The target is the FAD-binding FR-type domain of the ferric vulnibactin reductase VuuB from Vibrio vulnificus.

Target sequence: VYPMLLDFVRKETISKNLLRVTLTGEDLIGFPEDQNGSHIKVFFPNQASGILQLPVREGDNVIWPEHKPVPRAYSVRQYRAAVNELDIDFVTHGEETPGGGWALKADIGSQIGLIGPAGPDPLI

Starting nanobody, numbered sequentially: QLQLVESGGGLVQAGGSMRLSCAASRNADFAGIGWHRQAPGKQRELVAKIVVDLELYADSVKGRFTISRDNTKNTVYLQMNSLKVEDTAVYYCAARLKGLFPDYWGQGTQVTVSS

Folding the sequences together gives this model.
């Protein structure tokens, strides 16, 4: 089971410390609808290098990448199957945090990994 | 085994146009394919990418660059109009195959925009 690799599409300021980020990707096709509020794990780029690499699970083994990603729990805001877009809301507390900081700096070309919704085997 | 070959780069005056091509060495089903660039002393950045049916563009090129795909020739194009000196960079084609990791990269083609 691989994490999905998703590309940044756009973001919208919802309130002072809340950004809504819209993501897409081939791996997202078939994501279940009606998952608003469902739990997901998001993998952010390695904080030292800024590089995103995702671990690969083969049976019971996990093959760890050189640039270890930073996992954080989030919730699905909405998935729109007709346009293959996933929204995630990020609470922001400055640019230093792995998730909120990523969202503040995100632009076209930014990527994240994603497992879920409510995946049975979370990757570390 | 998969190879990506860029062509079409060169010298162009500011305000001019140029079309880059990226030919894939075999028919392939891409999860994403597009163009990155790296200017001297800068990090490589995404320019344009096709993800499924969506075209993504860096803000710096929106309205000036157009990415397109000819599946009959396994070729992706970058049409660059209204070129600026700051567009000077090595342009790389990059692709990800469905179900495969990591990305494949071409060797790059130089684009130089003179004032």
């Amino acid at each position: 089971v691989y994490p999905m690799l998703l590309d940044f599409v756009r973001k919208e300021t919802i309130s002072k410390n809340l950004l809504r980020v819209t993501l897409t990707g081939e791996d997202l096709i078939g994501f279940p609808e009606d998952q608003n509020g469902s739990h997901i794990k998001v993998f952010f780029p390695n904080q030292a290098s800024g590089i995103l690499q995702l671990p690969v699970r083969e049976g019971d083994n996990v093959i760890w990448p050189e640039h270890k990603p930073v996992p954080r729990a989030y919730s699905v805001r909405q998935y729109r199957a007709a346009v293959n877009e996933l929204d995630i809301d990020f609470v922001t507390h400055g640019e230093e945090t792995p998730g909120g900081g990523w969202a503040l700096k995100a632009d076209i070309g930014s990527q994240i990994g994603l497992i879920g919704p409510a995946g049975p085997d979370p990757l570390i | 085994q998969l190879q990506l070959v860029e062509s079409g780069g060169g010298l162009v005056q500011a305000g001019g146009s140029m079309r880059l091509s990226c030919a894939a060495s075999r028919n392939a089903d891409f999860a994403g394919i597009g163009w990155h660039r790296q200017a001297p002393g800068k990090q490589r950045e995404l320019v344009a990418k096709i993800v499924v049916d969506l075209e993504l563009y860096a803000d710096s090129v929106k309205g000036r660059f157009t990415i397109s795909r000819d599946n009959t020739k396994n070729t992706v194009y970058l049409q660059m109009n209204s070129l600026k000196v700051e567009d000077t960079a090595v342009y790389y084609c990059a692709a990800r195959l469905k179900g495969l990791f990591p990305d494949y990269w071409g060797q790059g083609t130089q684009v130089t925009v003179s004032s």

Every structure and binding outcome here is computed rather than measured.

The first trial examines L54F in the binder's CDR2, where leucine rests against target Val9 and Thr24. Predicted binding is greatly diminished, and the starting sequence remains the working design. No reliable pose emerges, so we can only infer that a rigid ring fits this spot poorly.

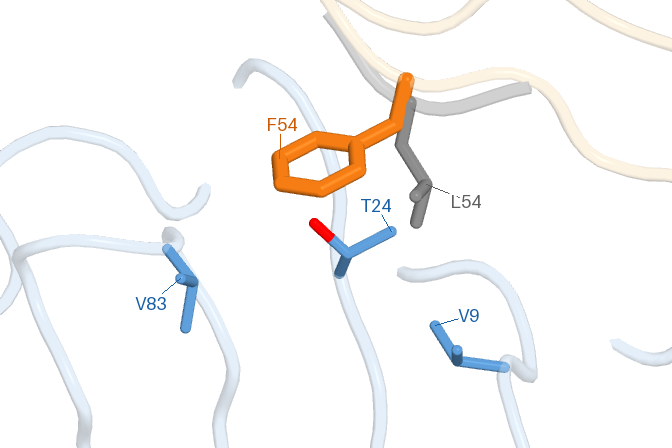
L54F overlaid on the earlier pose near target Val9, Thr24 and Val83, with the old side chain gray, the new one orange and target residues blue. Each close-up shows one of several predicted models, with close polar atoms joined by dashes; the text counts only contacts that most of the models share.

V51Q+L56V changes two CDR2 residues: Val51 contacts target Thr24 and Gly25, and Leu56 contacts target Val9 and Ile108. After these mutations, predicted affinity is far lower. The binder has no clear placement. Either a polar glutamine or a shorter valine could spoil the nonpolar packing.

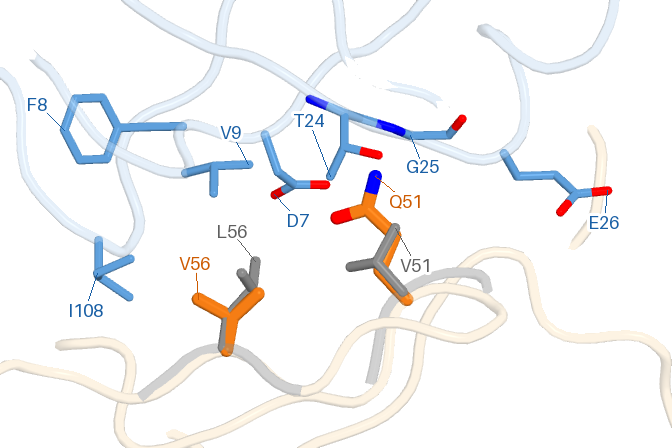
V51Q+L56V overlaid on the earlier pose near target Val9, Thr24, Gly25 and Ile108.

L56H+F101W replaces the same leucine along with CDR3's Phe101, which grazes target Leu54. The computed outcome, relative to the working design, is a large loss. The new contacts are uncertain. Histidine may be too polar for the Val9 and Ile108 patch, or tryptophan too bulky for its site.

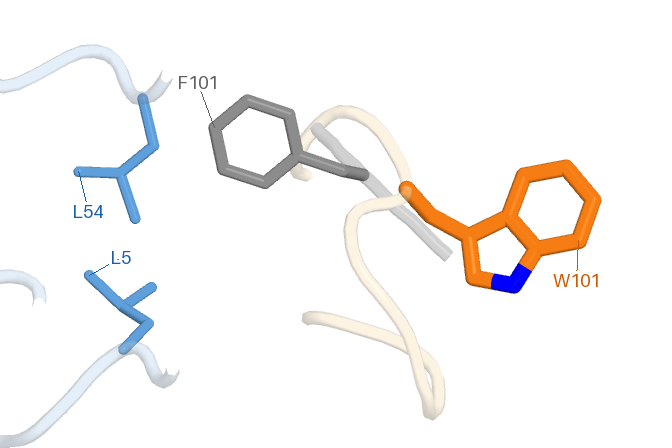
F101W overlaid on the earlier pose near target Leu5 and Leu54.

L56T+R96Y again alters the leucine facing that patch, plus CDR3's Arg96, which lies against target Leu5 and forms a salt bridge with target Asp27. This form is predicted to grip the target far less tightly. It finds no dependable pose. Threonine offers less nonpolar surface and tyrosine has no positive charge, so either could be responsible.

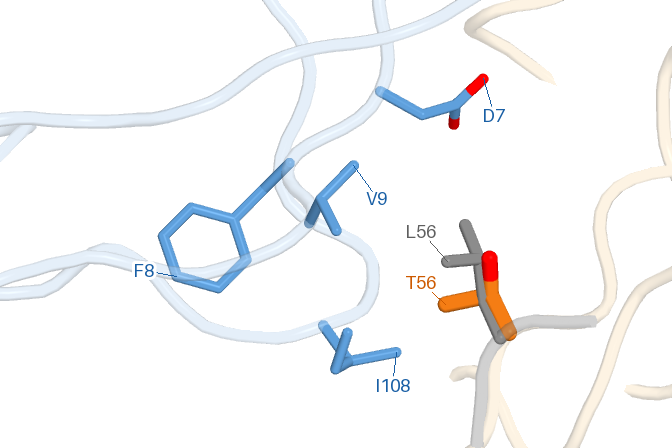
L56T overlaid on the earlier pose near target Asp7, Phe8, Val9 and Ile108.

V52L+F101Y enlarges CDR2's Val52, nestled against target Glu26 and Ile29, and adds a hydroxyl to the ring that brushes target Leu54. Compared with the working design, the pair is predicted to reduce affinity sharply. No trustworthy pose shows why, although crowding at either site is plausible.

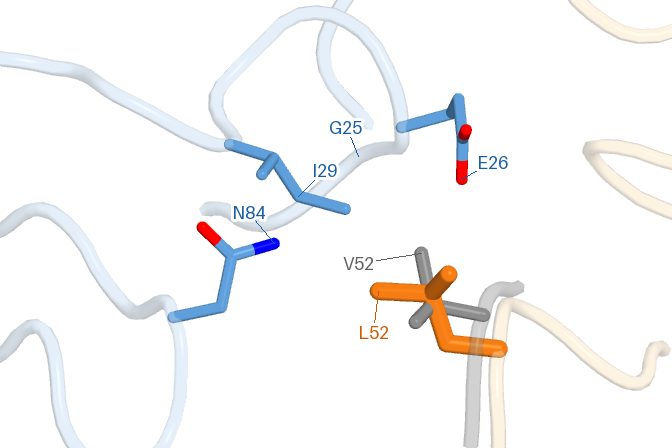
V52L with target Gly25, Glu26, Ile29 and Asn84.

Here L54R+A58D is examined. In CDR2, Leu54 sits on target Val9 and Thr24, while Ala58 only skims target Ile108. Predicted binding is enhanced, and both mutations enter the working design.

Arg54 trades the leucine's contacts for packing and a salt bridge with target Glu85, plus a hydrogen bond to the backbone of target Val83. Its long, flexible side chain apparently reaches enough polar partners to offset the like charge of nearby target Arg10. Asp58 still only skims Ile108, so arginine is the likelier contributor, although neither mutation is tested alone.

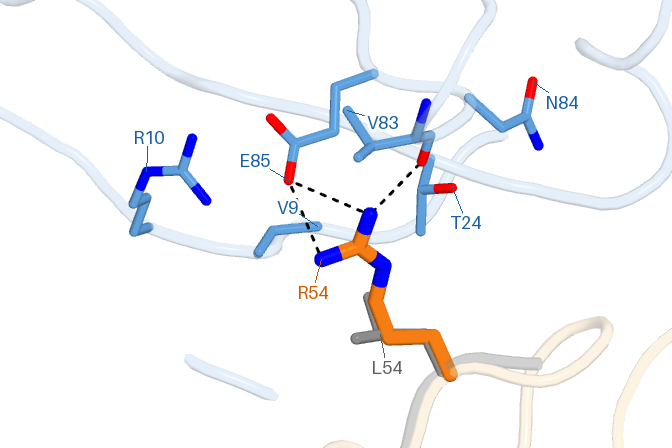
L54R with target Val9, Arg10, Thr24, Val83 and Glu85.

V52K+F101I replaces the valine on target Glu26 and Ile29 and the phenylalanine that now leans on target Gln53 and Leu54. After these mutations, modelled affinity is much lower. No convincing pose remains. Lysine might seem a natural partner for Glu26, but both longer residues tried at position 52 accompany large losses. That suggests a tight site, though position 101 changes both times too.

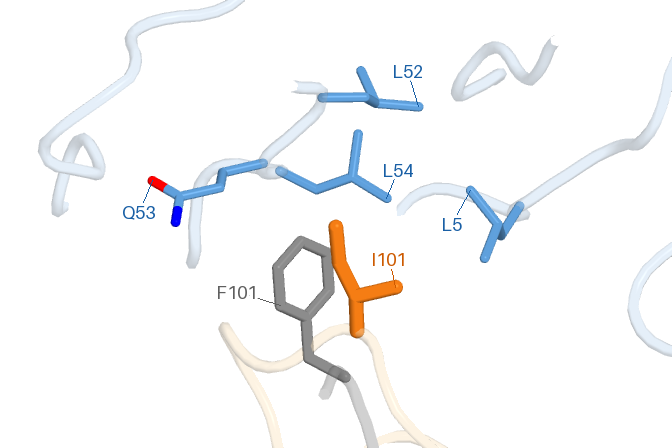
F101I with target Leu5, Leu52, Gln53 and Leu54.

L100Q+D103E alters two CDR3 residues that have no lasting contact with the target. The predicted outcome against the working design is a gain, and both mutations are carried forward. Neither new residue engages the target consistently, so the contacts do not explain the result. An effect on the loop's shape is one possibility.

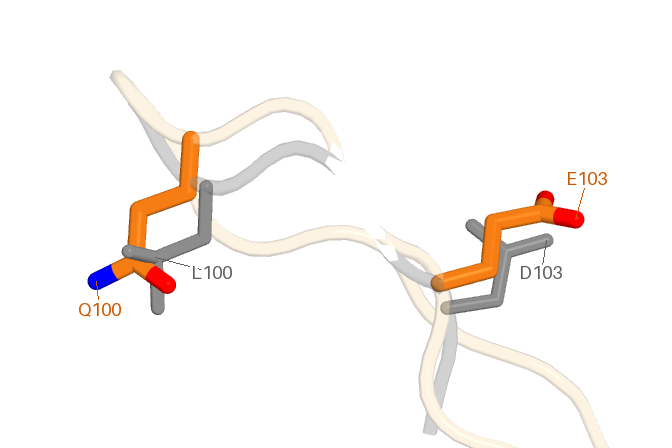
L100Q+D103E, with no target residue close enough to draw.

D53G removes a CDR2 side chain that has no regular partner on the target. The D53G form is expected to grip less tightly. Glycine makes no stable contact either, although the binder's Val52 gains one with target Gly25. The contacts leave the loss unexplained, but glycine may loosen the loop that presents Val52 and Arg54.

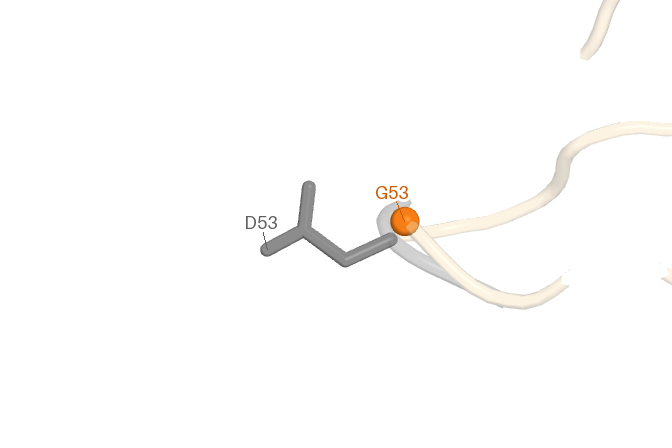
D53G, with no target residue close enough to draw.

A31V+R96G changes CDR1's Ala31, which touches target Glu26, and the arginine that engages target Leu5 and Asp27. Compared with the working design, it is predicted to reduce affinity greatly.

The binder shifts. Val31 hardly reaches Glu26, and Gly96 holds nothing steadily. The binder's Lys98 loses its packing and salt bridge with target Glu26, and its Phe101 leaves target Leu5, although its Leu56 picks up target Val9. Arg96 may anchor CDR3, but the larger residue at 31 could also drive the shift.

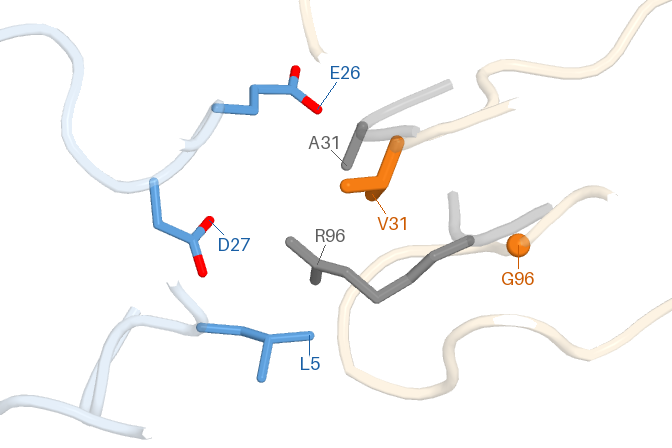
A31V+R96G with target Leu5, Glu26 and Asp27.

Next R96Y is examined alone, replacing that same partner of target Leu5 and Asp27. Computed binding is severely diminished. No reliable pose is found, but this time the loss belongs to position 96. Tyrosine, like glycine, cannot form a salt bridge with Asp27, which suggests that the charge matters.

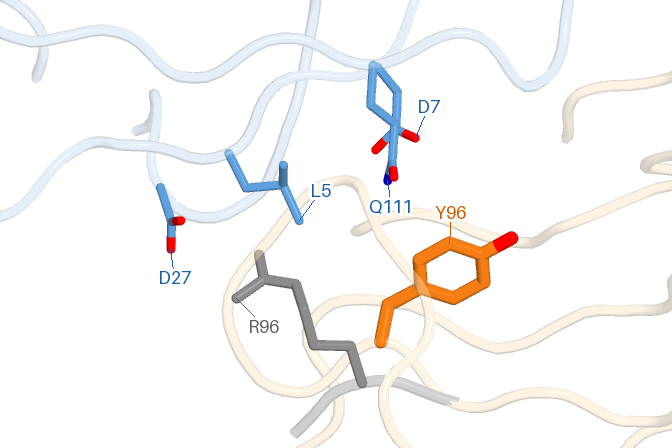
R96Y overlaid on the earlier pose near target Leu5, Asp7, Asp27 and Gln111.

Y57R replaces a CDR2 tyrosine in glancing contact with target Ile108. After this mutation, predicted affinity is about the same, and the working design keeps its tyrosine. Arginine touches Ile108 just as lightly, while the binder's Phe101 loses contact with target Leu5. Position 57 seems too peripheral for this change in chemistry to matter much.

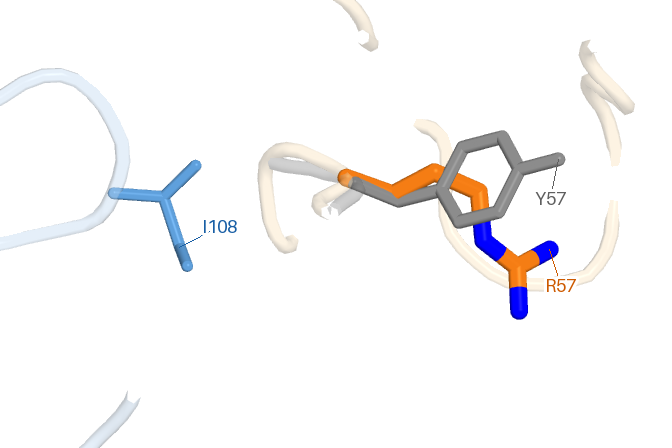
Y57R with target Ile108.

K49N replaces the CDR2 lysine that forms a salt bridge with target Asp7. The modelled outcome, relative to the working design, is a heavy loss. The binder can no longer be placed with confidence, probably because short, neutral asparagine supplies neither the reach nor the charge to pair with Asp7.

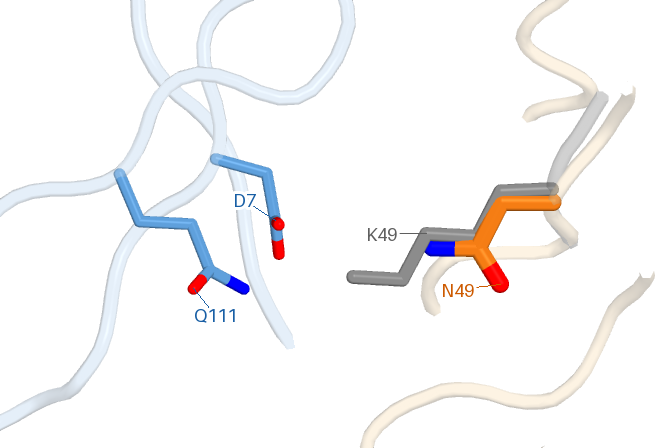
K49N with target Asp7 and Gln111.

K98R+F101L makes two CDR3 changes. Lys98 lies against target Glu26 and forms a salt bridge with it, while Phe101 contacts target Leu5, Gln53 and Leu54. This form is predicted to hold the target less tightly. Arg98 keeps both interactions with Glu26, whereas Leu101 retains only target Leu54. This trial alone cannot say which mutation is costly.

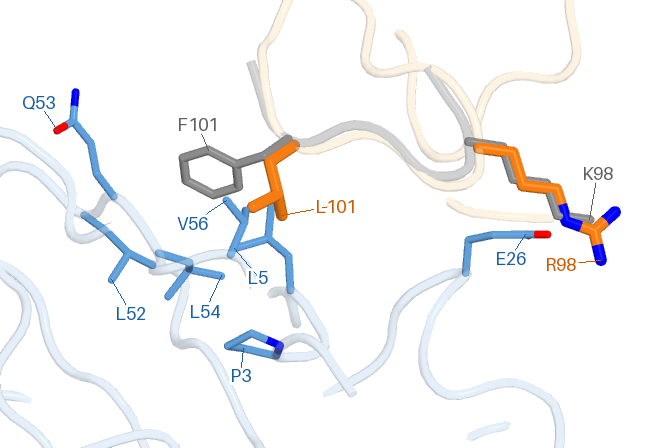
K98R+F101L with target Leu5, Glu26, Gln53 and Leu54.

F101L by itself replaces the ring lying across target Leu5, Gln53 and Leu54. Compared with the working design, it is predicted to enhance affinity, and it is kept. Leu101 contacts only target Leu54, so the gain does not come from added contacts. Perhaps the smaller side chain settles more easily. The result also implicates K98R in the previous loss, even though that mutation preserves the salt bridge.

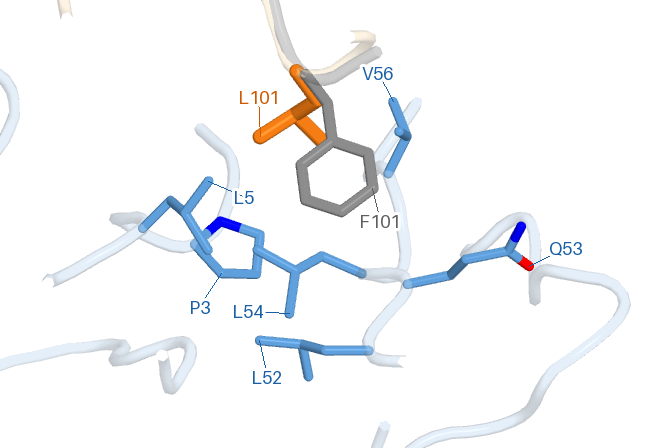
F101L with target Pro3, Leu5, Leu52, Gln53, Leu54 and Val56.

Here L56I+Y57R is examined. Leu56 presses on target Ile108, which Tyr57 only brushes. Predicted binding is greatly diminished. Both new residues keep those contacts, but the binder's Gly99 loses a backbone hydrogen bond to target Tyr2, and its Asp58 is no longer close to the like-charged target Asp107. Since Y57R alone makes little difference in an earlier trial, L56I is the likelier cause. Isoleucine branches nearer the backbone and may alter how the binder sits.

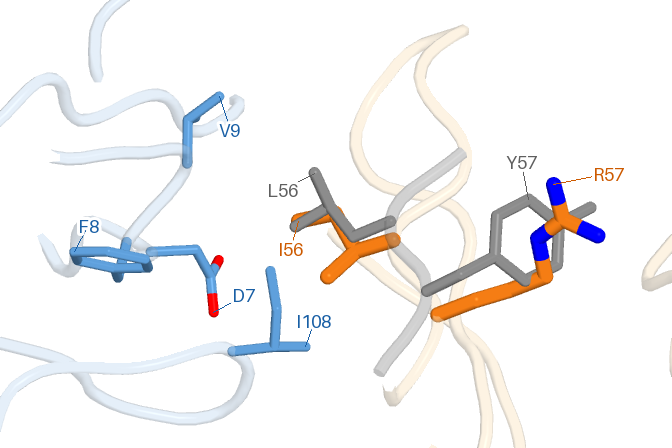
L56I+Y57R with target Asp7, Phe8, Val9 and Ile108.

The best design carries L54R+A58D+L100Q+F101L+D103E. It is predicted to bind far better than the starting nanobody, with a confidently modelled interface.

Final sequence: QLQLVESGGGLVQAGGSMRLSCAASRNADFAGIGWHRQAPGKQRELVAKIVVDRELYDDSVKGRFTISRDNTKNTVYLQMNSLKVEDTAVYYCAARLKGQLPEYWGQGTQVTVSS

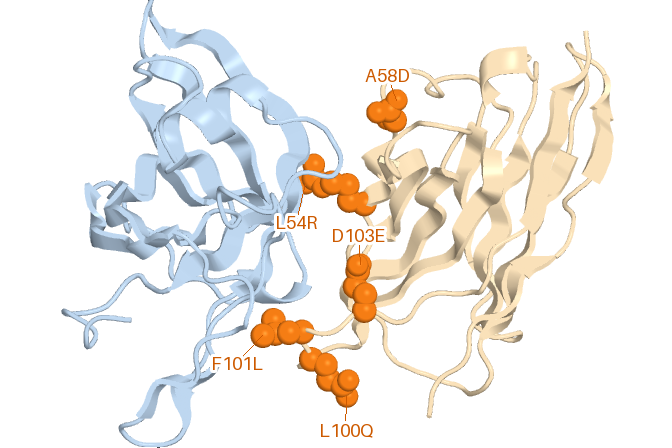
The whole final complex, with the target pale blue, the binder pale orange and side chains that differ from the start as orange spheres.

The predictions favor a binder that meets this target's acidic residues with long, positive side chains: Lys49 for target Asp7, Arg96 for Asp27, Arg54 for Glu85, and Lys98, in preference to arginine, for Glu26. Around these salt bridges they favor modest aliphatic side chains: Ala31, Val51 and Val52 against target Gly25, Glu26 and Ile29, Leu56 and the unvaried framework Leu46 against target Ile108, and Leu101 against target Leu54. Away from the contacts, the binder's Gln100 and Glu103 are favored as a pair.

The predictions argue against removing the charge at binder positions 49 or 96, or placing phenylalanine at 54 or glycine at 53. Replacing Val51, Val52 or Leu56 also looks risky, although that evidence comes only from paired mutations.